# Design review: a nanobody against an Apple domain-containing protein

The surface under review is a helical face and its neighbouring loops on an Apple domain-containing protein from Rotaria sp. Silwood2. It presents aliphatic and aromatic side chains, with an arginine at one edge. The binder is a 121-residue nanobody (VHH), numbered sequentially along its chain. Every structure here, and every gain or loss in binding, is computed rather than measured.

Target: MIMSSMIDVEFRCPNASCYPLAKISVSRLLYCQTACLAQERCRTINFHQSNNLCELFAEVPDNNDTILANTGTVLMTIIDGTRVPFD

Starting design: QVQLVESGGGLVQAGGSLRLSCAASGRTDSLDFMGWFRQAPGKEREFVAVVALKYGSTDYAHSVKGRFTISRDNAKNTVYLQMNSLKPEDTAVYYCAVMSLSSSGDLKEYWGQGTQVTVSS

In silico complex, binder last:
Amino acid sequence: MIMSSMIDVEFRCPNASCYPLAKISVSRLLYCQTACLAQERCRTINFHQSNNLCELFAEVPDNNDTILANTGTVLMTIIDGTRVPFD
Amino acid sequence: QVQLVESGGGLVQAGGSLRLSCAASGRTDSLDFMGWFRQAPGKEREFVAVVALKYGSTDYAHSVKGRFTISRDNAKNTVYLQMNSLKPEDTAVYYCAVMSLSSSGDLKEYWGQGTQVTVSS
């Protein structure tokens, strides 16, 4: 497993200086996950199943205030040491 | 630019198994995924299974989870679809596909010629 997942929650930015690296529309979680792994700065995604929205973040959840309940959303984070550094 | 060769289709009794294979050749270094789609008569082509080529992660359509397994031979740019516990509703032409994902989320797909799978009751 390259990223860990939490179901029915989303990552919330901890402050106003945090915002998504990208928002893209993809039909499957696997595509959202792959987009994050290809983006060197990406650490965390939200995938919103209802509207196929994939949000990429450079930050990771680090306390209860950065994780919110949201049914139908999958939060994934990079597992340290699993990013593949291919050129 | 990419050539896809599918094989392994055929006629099988319900409850049986088949293994499909797809070999990709040509320019394969920019591809992100390989997978399988299927099209039954009178229906639109639908997603079946996919594997991320760099990372090995897989995904499946709900209707085939637990019955179908996608796998890859890294040395040969070949993917397989092991289809177990086959049902008559799995009857379709199965298409190998290769896909690339842009940074904007656009998915480009290239298709093989298809192989017929027929599951009799």

At the outset, the binder's Phe33 in CDR1 lies across target Leu30, Tyr31 and Thr34. In CDR2, Ala52 meets target Leu30, Tyr55 covers Ile2, Thr34 and Leu37, and Asp59 touches Leu30 while forming a salt bridge with Arg28. That arginine also contacts the binder's framework Phe47 and hydrogen-bonds to the backbone of its Tyr60. From CDR3, Leu101 and Leu107 reach target Tyr31, with Leu101 also touching Ala35.

Each variant is built on the baseline, meaning the best design so far, and compared with it. All substitutions are in the binder.

## 1. Tyr55Arg

With Tyr55Arg, predicted affinity falls sharply. The tyrosine rests on target Ile2, Thr34 and Leu37, whereas the arginine variant has no reliable binding pose. A flexible, charged chain is probably a poor replacement for a ring on this largely nonpolar patch.

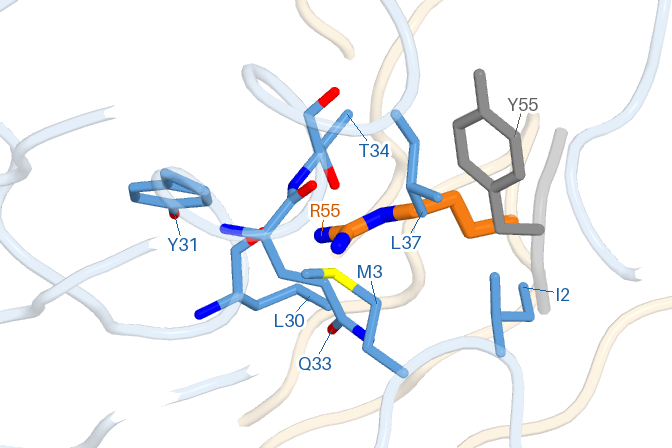
Tyr55Arg overlaid on the baseline pose near target Ile2, Thr34 and Leu37, with the old side chain gray, the new one orange and target residues blue. Each close-up shows one of several predicted models, with close polar atoms joined by dashes; only those that persist from model to model count as bonds in the text.

## 2. Gly105Phe

Put simply, Gly105Phe is predicted to make the binder hold less tightly. This CDR3 glycine only grazes the target strand from Ile24 to Val26, while phenylalanine lies against Ala22, Ile24 and Ala35. Binder Met99 gains contact with target Tyr31 as Leu101 loses it. The added packing may come at the cost of a loop shape that glycine permits.

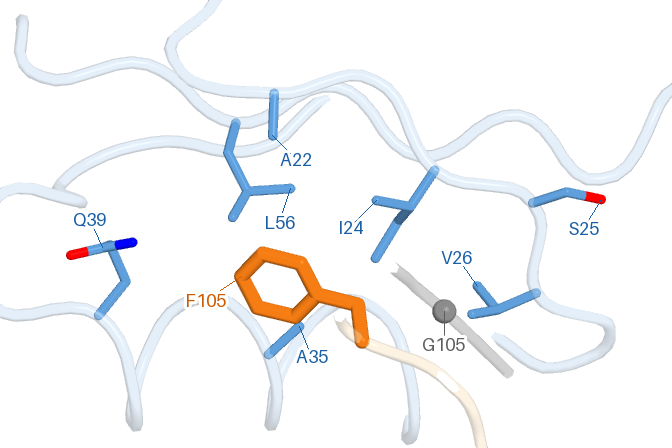
Gly105Phe beside target Ala22, Ile24 and Ala35.

## 3. Tyr55Met and Asp59Glu

The Tyr55Met, Asp59Glu variant is expected to bind far less tightly than the baseline. It cannot be placed on the target with confidence. Methionine stays hydrophobic but lacks the ring, and glutamate keeps the charge that pairs with target Arg28 but extends it by one carbon. Either change could be responsible.

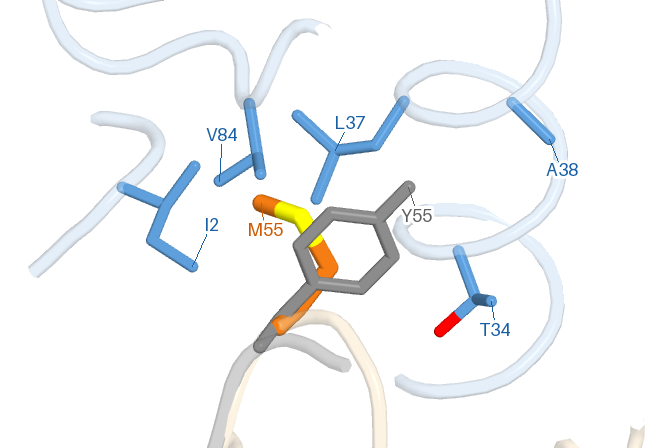
Tyr55Met overlaid on the baseline pose near target Ile2, Thr34 and Leu37.

## 4. Phe33Met and Tyr55Leu

Against this target, Phe33Met with Tyr55Leu makes for a much worse predicted binder. No dependable pose emerges. Both rings that flank target Thr34 become aliphatic chains, plausibly removing much of the flat surface covering the helix, though their separate effects cannot be read here.

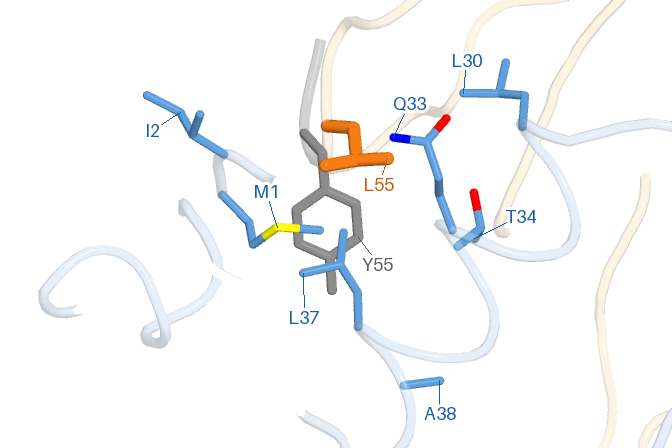
Tyr55Leu among target Ile2, Thr34 and Leu37.

## 5. Ala52Asn

For Ala52Asn, computed binding is far weaker than the baseline's. Alanine sits against target Leu30; asparagine instead hydrogen-bonds to Thr34. The binder shifts, and its Tyr55 loses contact with that threonine. The larger, polar side chain seems to gain its hydrogen bond by disturbing the surrounding fit.

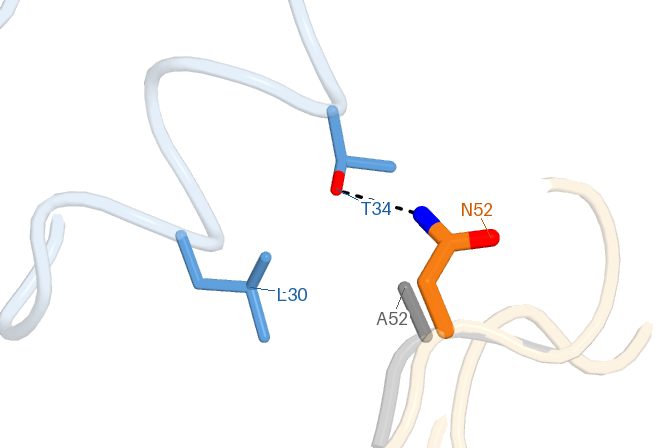
Ala52Asn with target Leu30 and Thr34.

## 6. Val50Arg and Asp59Asn

Val50Arg and Asp59Asn together lower predicted affinity steeply. The binding geometry becomes uncertain. Valine in CDR2 only brushes target Leu30 and Tyr31, and replacing it introduces a positive charge just as asparagine removes the negative partner of target Arg28. Both changes could plausibly hurt.

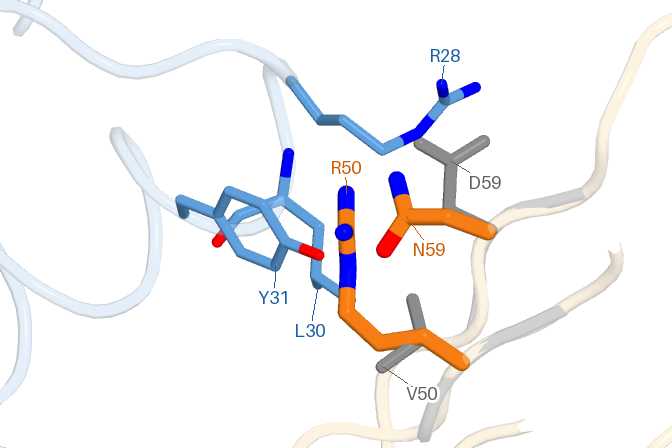
Val50Arg and Asp59Asn overlaid on the baseline pose near target Arg28, Leu30 and Tyr31.

## 7. Asp59Ser

Asp59Ser alone leaves the binder with a much looser predicted hold. Aspartate pairs with target Arg28 and touches Leu30, but with serine there is no convincing pose. Serine is short and neutral, which suggests that the salt bridge helps anchor the binder.

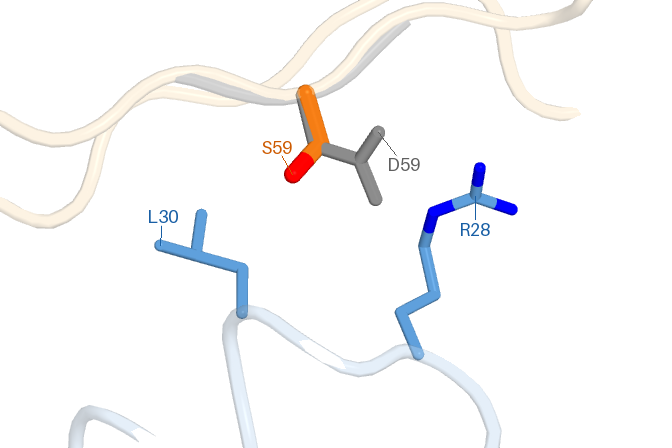
Asp59Ser overlaid on the baseline pose near target Arg28 and Leu30.

## 8. Val50Leu

The Val50Leu variant is predicted to bind more tightly than the baseline. Leucine settles against target Leu30 and Tyr31, which valine scarcely reaches, so the extra carbon appears to fill a hydrophobic gap. Binder Met99 also gains contact with Tyr31, while the Tyr60 backbone loses its hydrogen bond to target Arg28. Val50Leu joins the baseline.

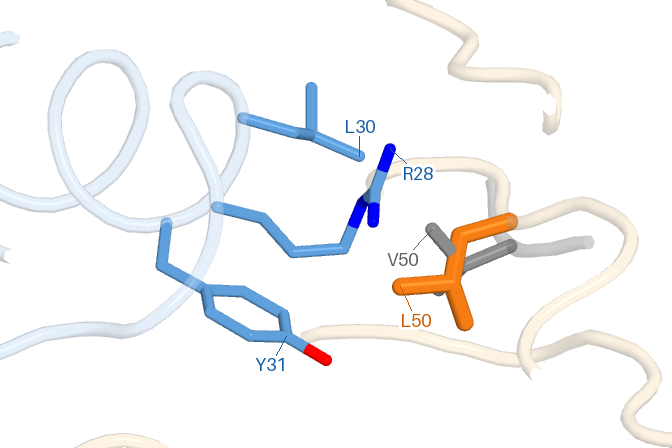
Val50Leu with target Arg28, Leu30 and Tyr31.

## 9. Leu101Met

Leu101Met makes for a better binder in the prediction. In the current baseline, this leucine rests only on target Tyr31; methionine keeps that contact and adds Thr34 and Ala35. Its longer, unbranched chain probably follows the helix surface more closely. The substitution is carried forward.

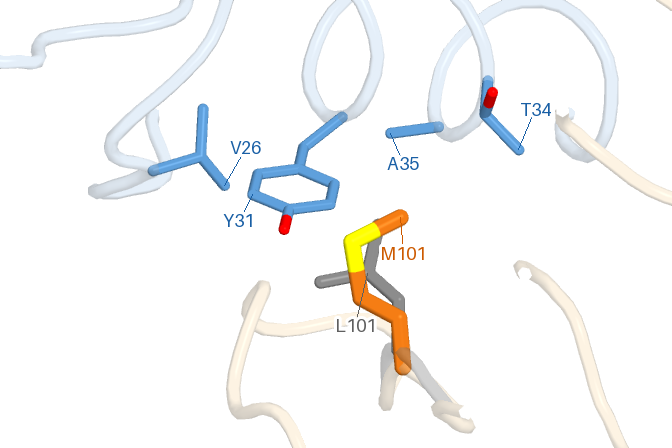
Leu101Met against target Tyr31, Thr34 and Ala35.

## 10. Lys54Tyr

For Lys54Tyr, modelled binding is weaker than the baseline's. The CDR2 lysine lies against Phe86 in the target's C-terminal loop. Tyrosine trades this for contact with Val84 and a hydrogen bond to the Pro85 backbone. The contacts alone do not explain why that trade is unfavorable.

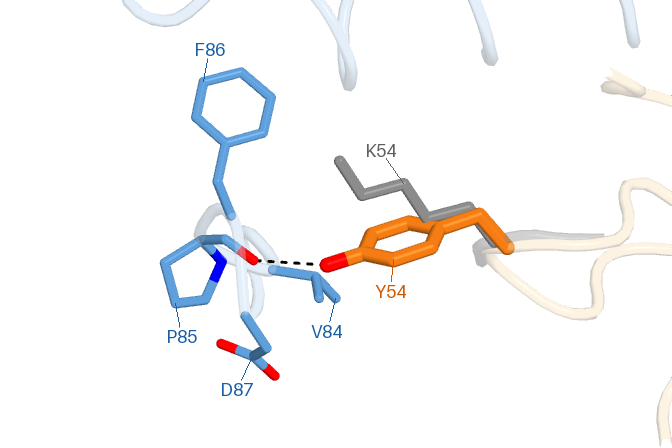
Lys54Tyr beside target Val84, Pro85 and Phe86.

## 11. Tyr55Leu

With Tyr55Leu on its own, predicted affinity drops heavily. Leucine keeps target Thr34 and Leu37 and picks up Met1 and Gln33, but loses Ile2. Target Leu30 gains contact with binder Ala52 and loses it with Asp59. Hydrophobicity alone seems insufficient at position 55, where tyrosine's shape and reach may matter.

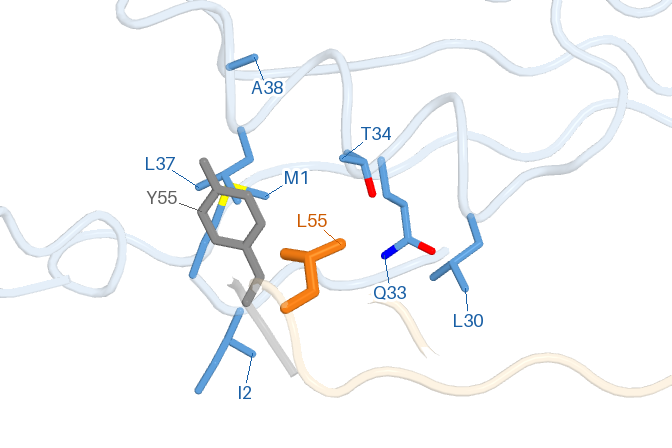
Tyr55Leu with target Met1, Ile2, Gln33, Thr34 and Leu37.

## 12. Leu50Tyr and Ser104Pro

Leu50Tyr plus Ser104Pro is expected to make the binder stick far less tightly. The pair yields no trustworthy pose. Tyrosine may crowd the space leucine fills beside target Leu30 and Tyr31. Proline could also constrain CDR3, where serine just skims target Ile24 and Ser25.

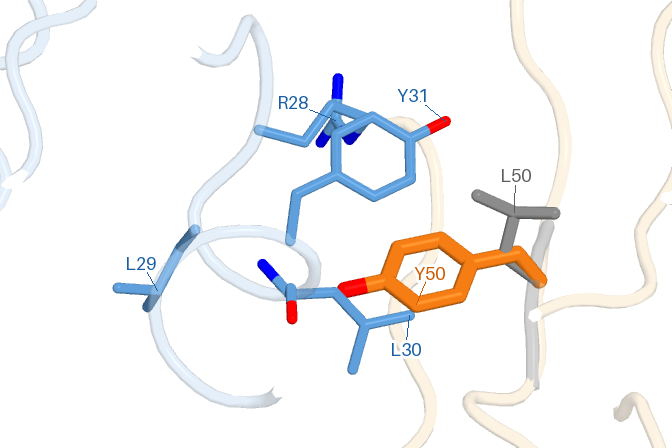
Leu50Tyr overlaid on the baseline pose near target Leu30 and Tyr31.

## 13. Tyr55Lys and Leu107Ser

The Tyr55Lys, Leu107Ser variant binds far more weakly than the baseline in the calculation. Its position on the target is unresolved. Lysine replaces the ring over target Ile2, Thr34 and Leu37, and serine removes a hydrophobic partner of Tyr31. Since other changes at position 55 are costly alone, this says little about Leu107.

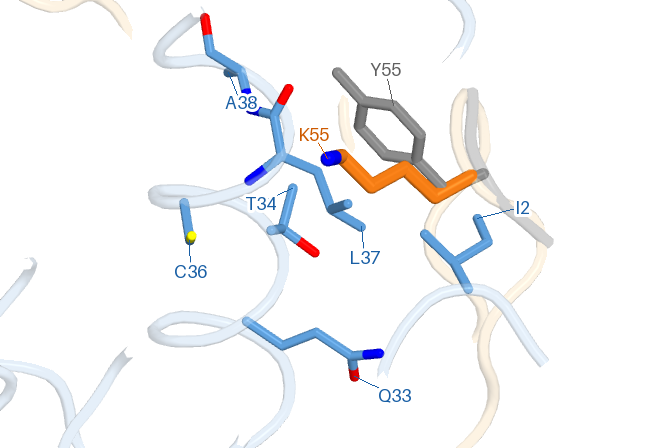
Tyr55Lys overlaid on the baseline pose near target Ile2, Thr34 and Leu37.

## 14. Ser57Leu and Met99Ile

Ser57Leu with Met99Ile makes for a stronger predicted binder. In CDR2, serine's hydrogen bond to target Gln33 gives way to leucine packing against Ile2, Leu30 and Gln33. In CDR3, isoleucine retains only a trace of methionine's contact with target Tyr31. Broader nonpolar coverage is a plausible explanation, but neither substitution is tested alone. Both enter the baseline.

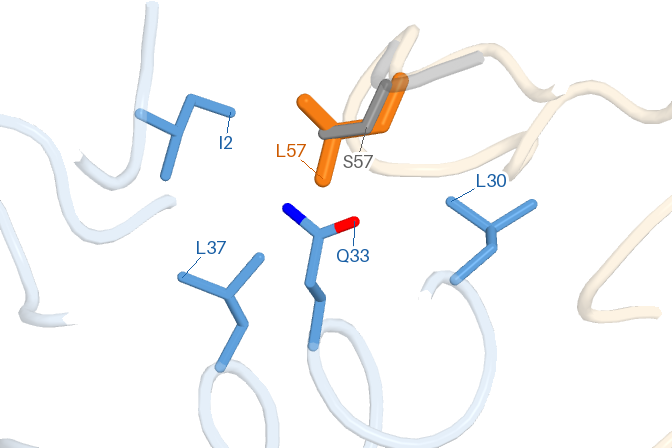
Ser57Leu among target Ile2, Leu30 and Gln33.

## 15. Leu50Phe and Tyr55Trp

For Leu50Phe with Tyr55Trp, computed binding is much weaker than the baseline's. Despite its size, phenylalanine hardly meets target Leu30 and Tyr31. The baseline's Tyr55 now spans target Ile2, Thr34, Leu37, Val84 and Phe86; tryptophan loses Ile2 and Phe86 while adding Arg83 and Pro85.

Target Phe86 gains a backbone hydrogen bond with binder Lys54 and contact with binder Arg72, but binder Asp59 loses both its salt bridge and its contact with target Leu30. Together, the larger rings appear to draw the interface toward the target's tail and away from Arg28.

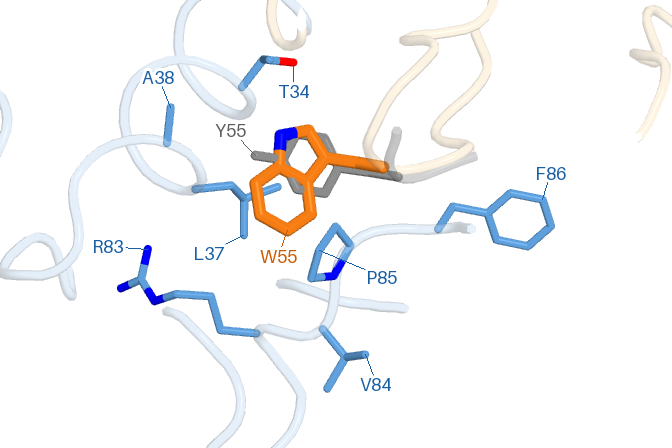
Tyr55Trp with target Thr34, Leu37 and the stretch from Arg83 to Phe86.

## 16. Phe33Trp and Met101Leu

Phe33Trp and Met101Leu together reduce predicted affinity greatly. Tryptophan keeps phenylalanine's contacts with target Leu30, Tyr31 and Thr34 and adds a hydrogen bond to Thr34. Leucine gives up methionine's packing on Tyr31 and Ala35, only glancing off Ile24 and Ala35. Binder Ile99 and Leu107 gain contacts with target Tyr31 and Val26, respectively. Reversing the helpful change at position 101 probably contributes, but the bulkier ring may too.

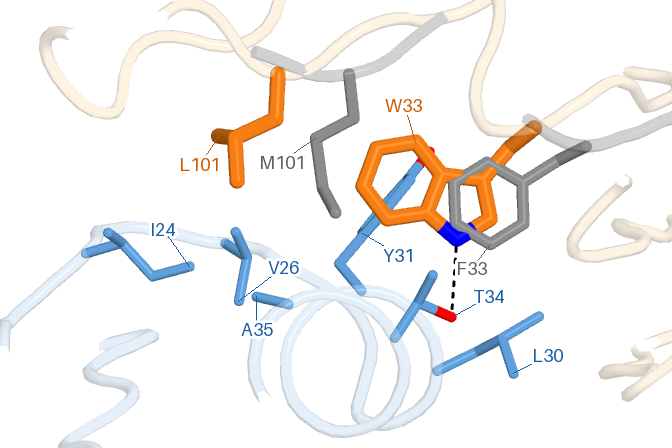
Phe33Trp and Met101Leu near target Ile24, Leu30, Tyr31, Thr34 and Ala35.

## 17. Asp59Ser

On the current baseline, Asp59Ser again makes the predicted hold far weaker. With the charged partner of target Arg28 removed, no pose is well supported. The hydrophobic contacts added since variant 7 apparently cannot compensate.

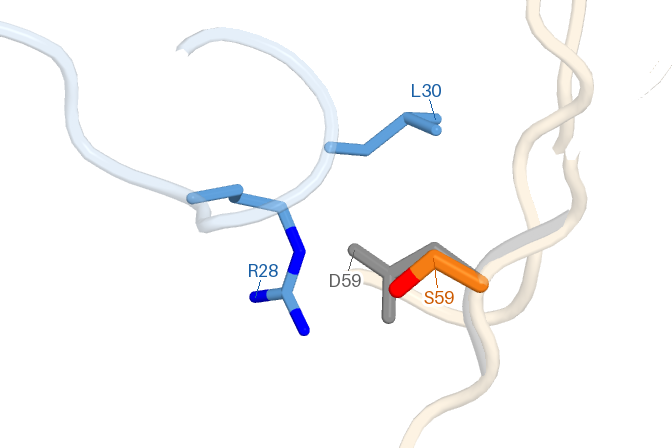
Asp59Ser overlaid on the baseline pose beside target Arg28 and Leu30.

## 18. Asp59Ser and Ser104Gly

The Asp59Ser, Ser104Gly variant is expected to bind much less tightly than the baseline. It too lacks a credible pose. Losing the aspartate opposite target Arg28 is enough to account for this, and added flexibility near target Ile24 and Ser25 brings no evident rescue.

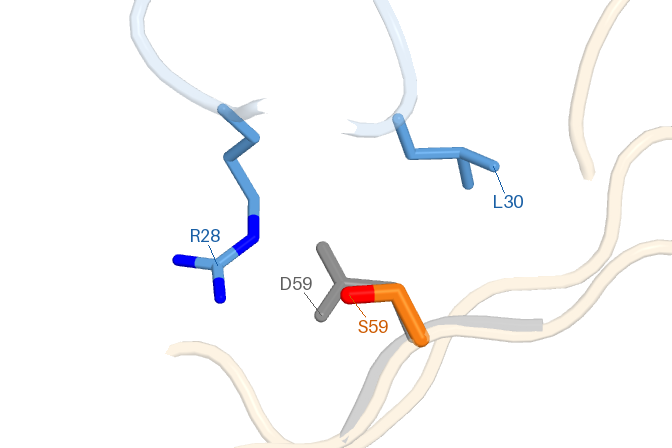
Asp59Ser from this pair, overlaid on the baseline pose near target Arg28 and Leu30.

## 19. Tyr55Glu

Against the target, Tyr55Glu makes for a worse predicted binder. Glutamate retains target Thr34 and Leu37 but loses Ile2, Val84 and Phe86, so reduced coverage is a likely cause. The penalty is milder than for leucine or arginine on earlier baselines, a difference the contacts leave unexplained.

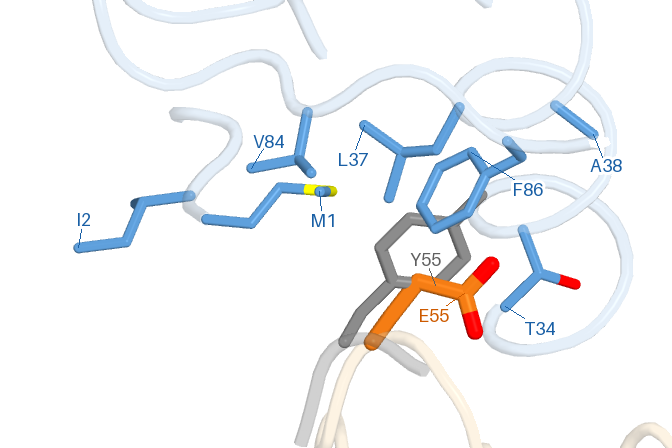
Tyr55Glu with target Ile2, Thr34, Leu37, Val84 and Phe86.

## The best design and what the target wants

The best design is variant 14, carrying Val50Leu, Ser57Leu, Met99Ile and Leu101Met. It is predicted to bind far better than the starting design, and its interface is modelled with confidence.

Final design: QVQLVESGGGLVQAGGSLRLSCAASGRTDSLDFMGWFRQAPGKEREFVALVALKYGLTDYAHSVKGRFTISRDNAKNTVYLQMNSLKPEDTAVYYCAVISMSSSGDLKEYWGQGTQVTVSS

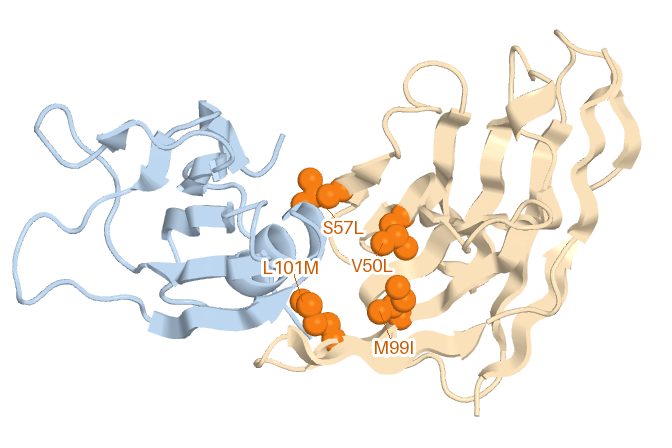
The whole final complex, with the target pale blue, the binder pale orange and side chains that differ from the start as orange spheres.

The predictions favor close nonpolar packing along the target helix, with a charge pair at its edge. On the binder, keep Tyr55, whose ring spans target Ile2, Thr34, Leu37, Val84 and Phe86, and Asp59, which pairs with target Arg28. Every variant that replaces either fares worse.

Around target Leu30, Tyr31 and Ala35, the predictions prefer medium-sized hydrophobic side chains: leucine at binder position 50 and methionine at 101. Leu57, covering target Ile2, Leu30 and Gln33, is supported only together with Ile99. Binder Phe33 and Leu107 also cover target Tyr31, and Phe47 rests on Arg28, though none is tested individually.

The computed results argue for keeping small side chains at binder positions 52 and 105 and lysine at 54. Treat larger rings at 33, 50 and 55 with caution, although each is tried only in combination. Above all, avoid buying a new hydrogen bond or peripheral contact at the expense of the helix packing or the salt bridge to target Arg28.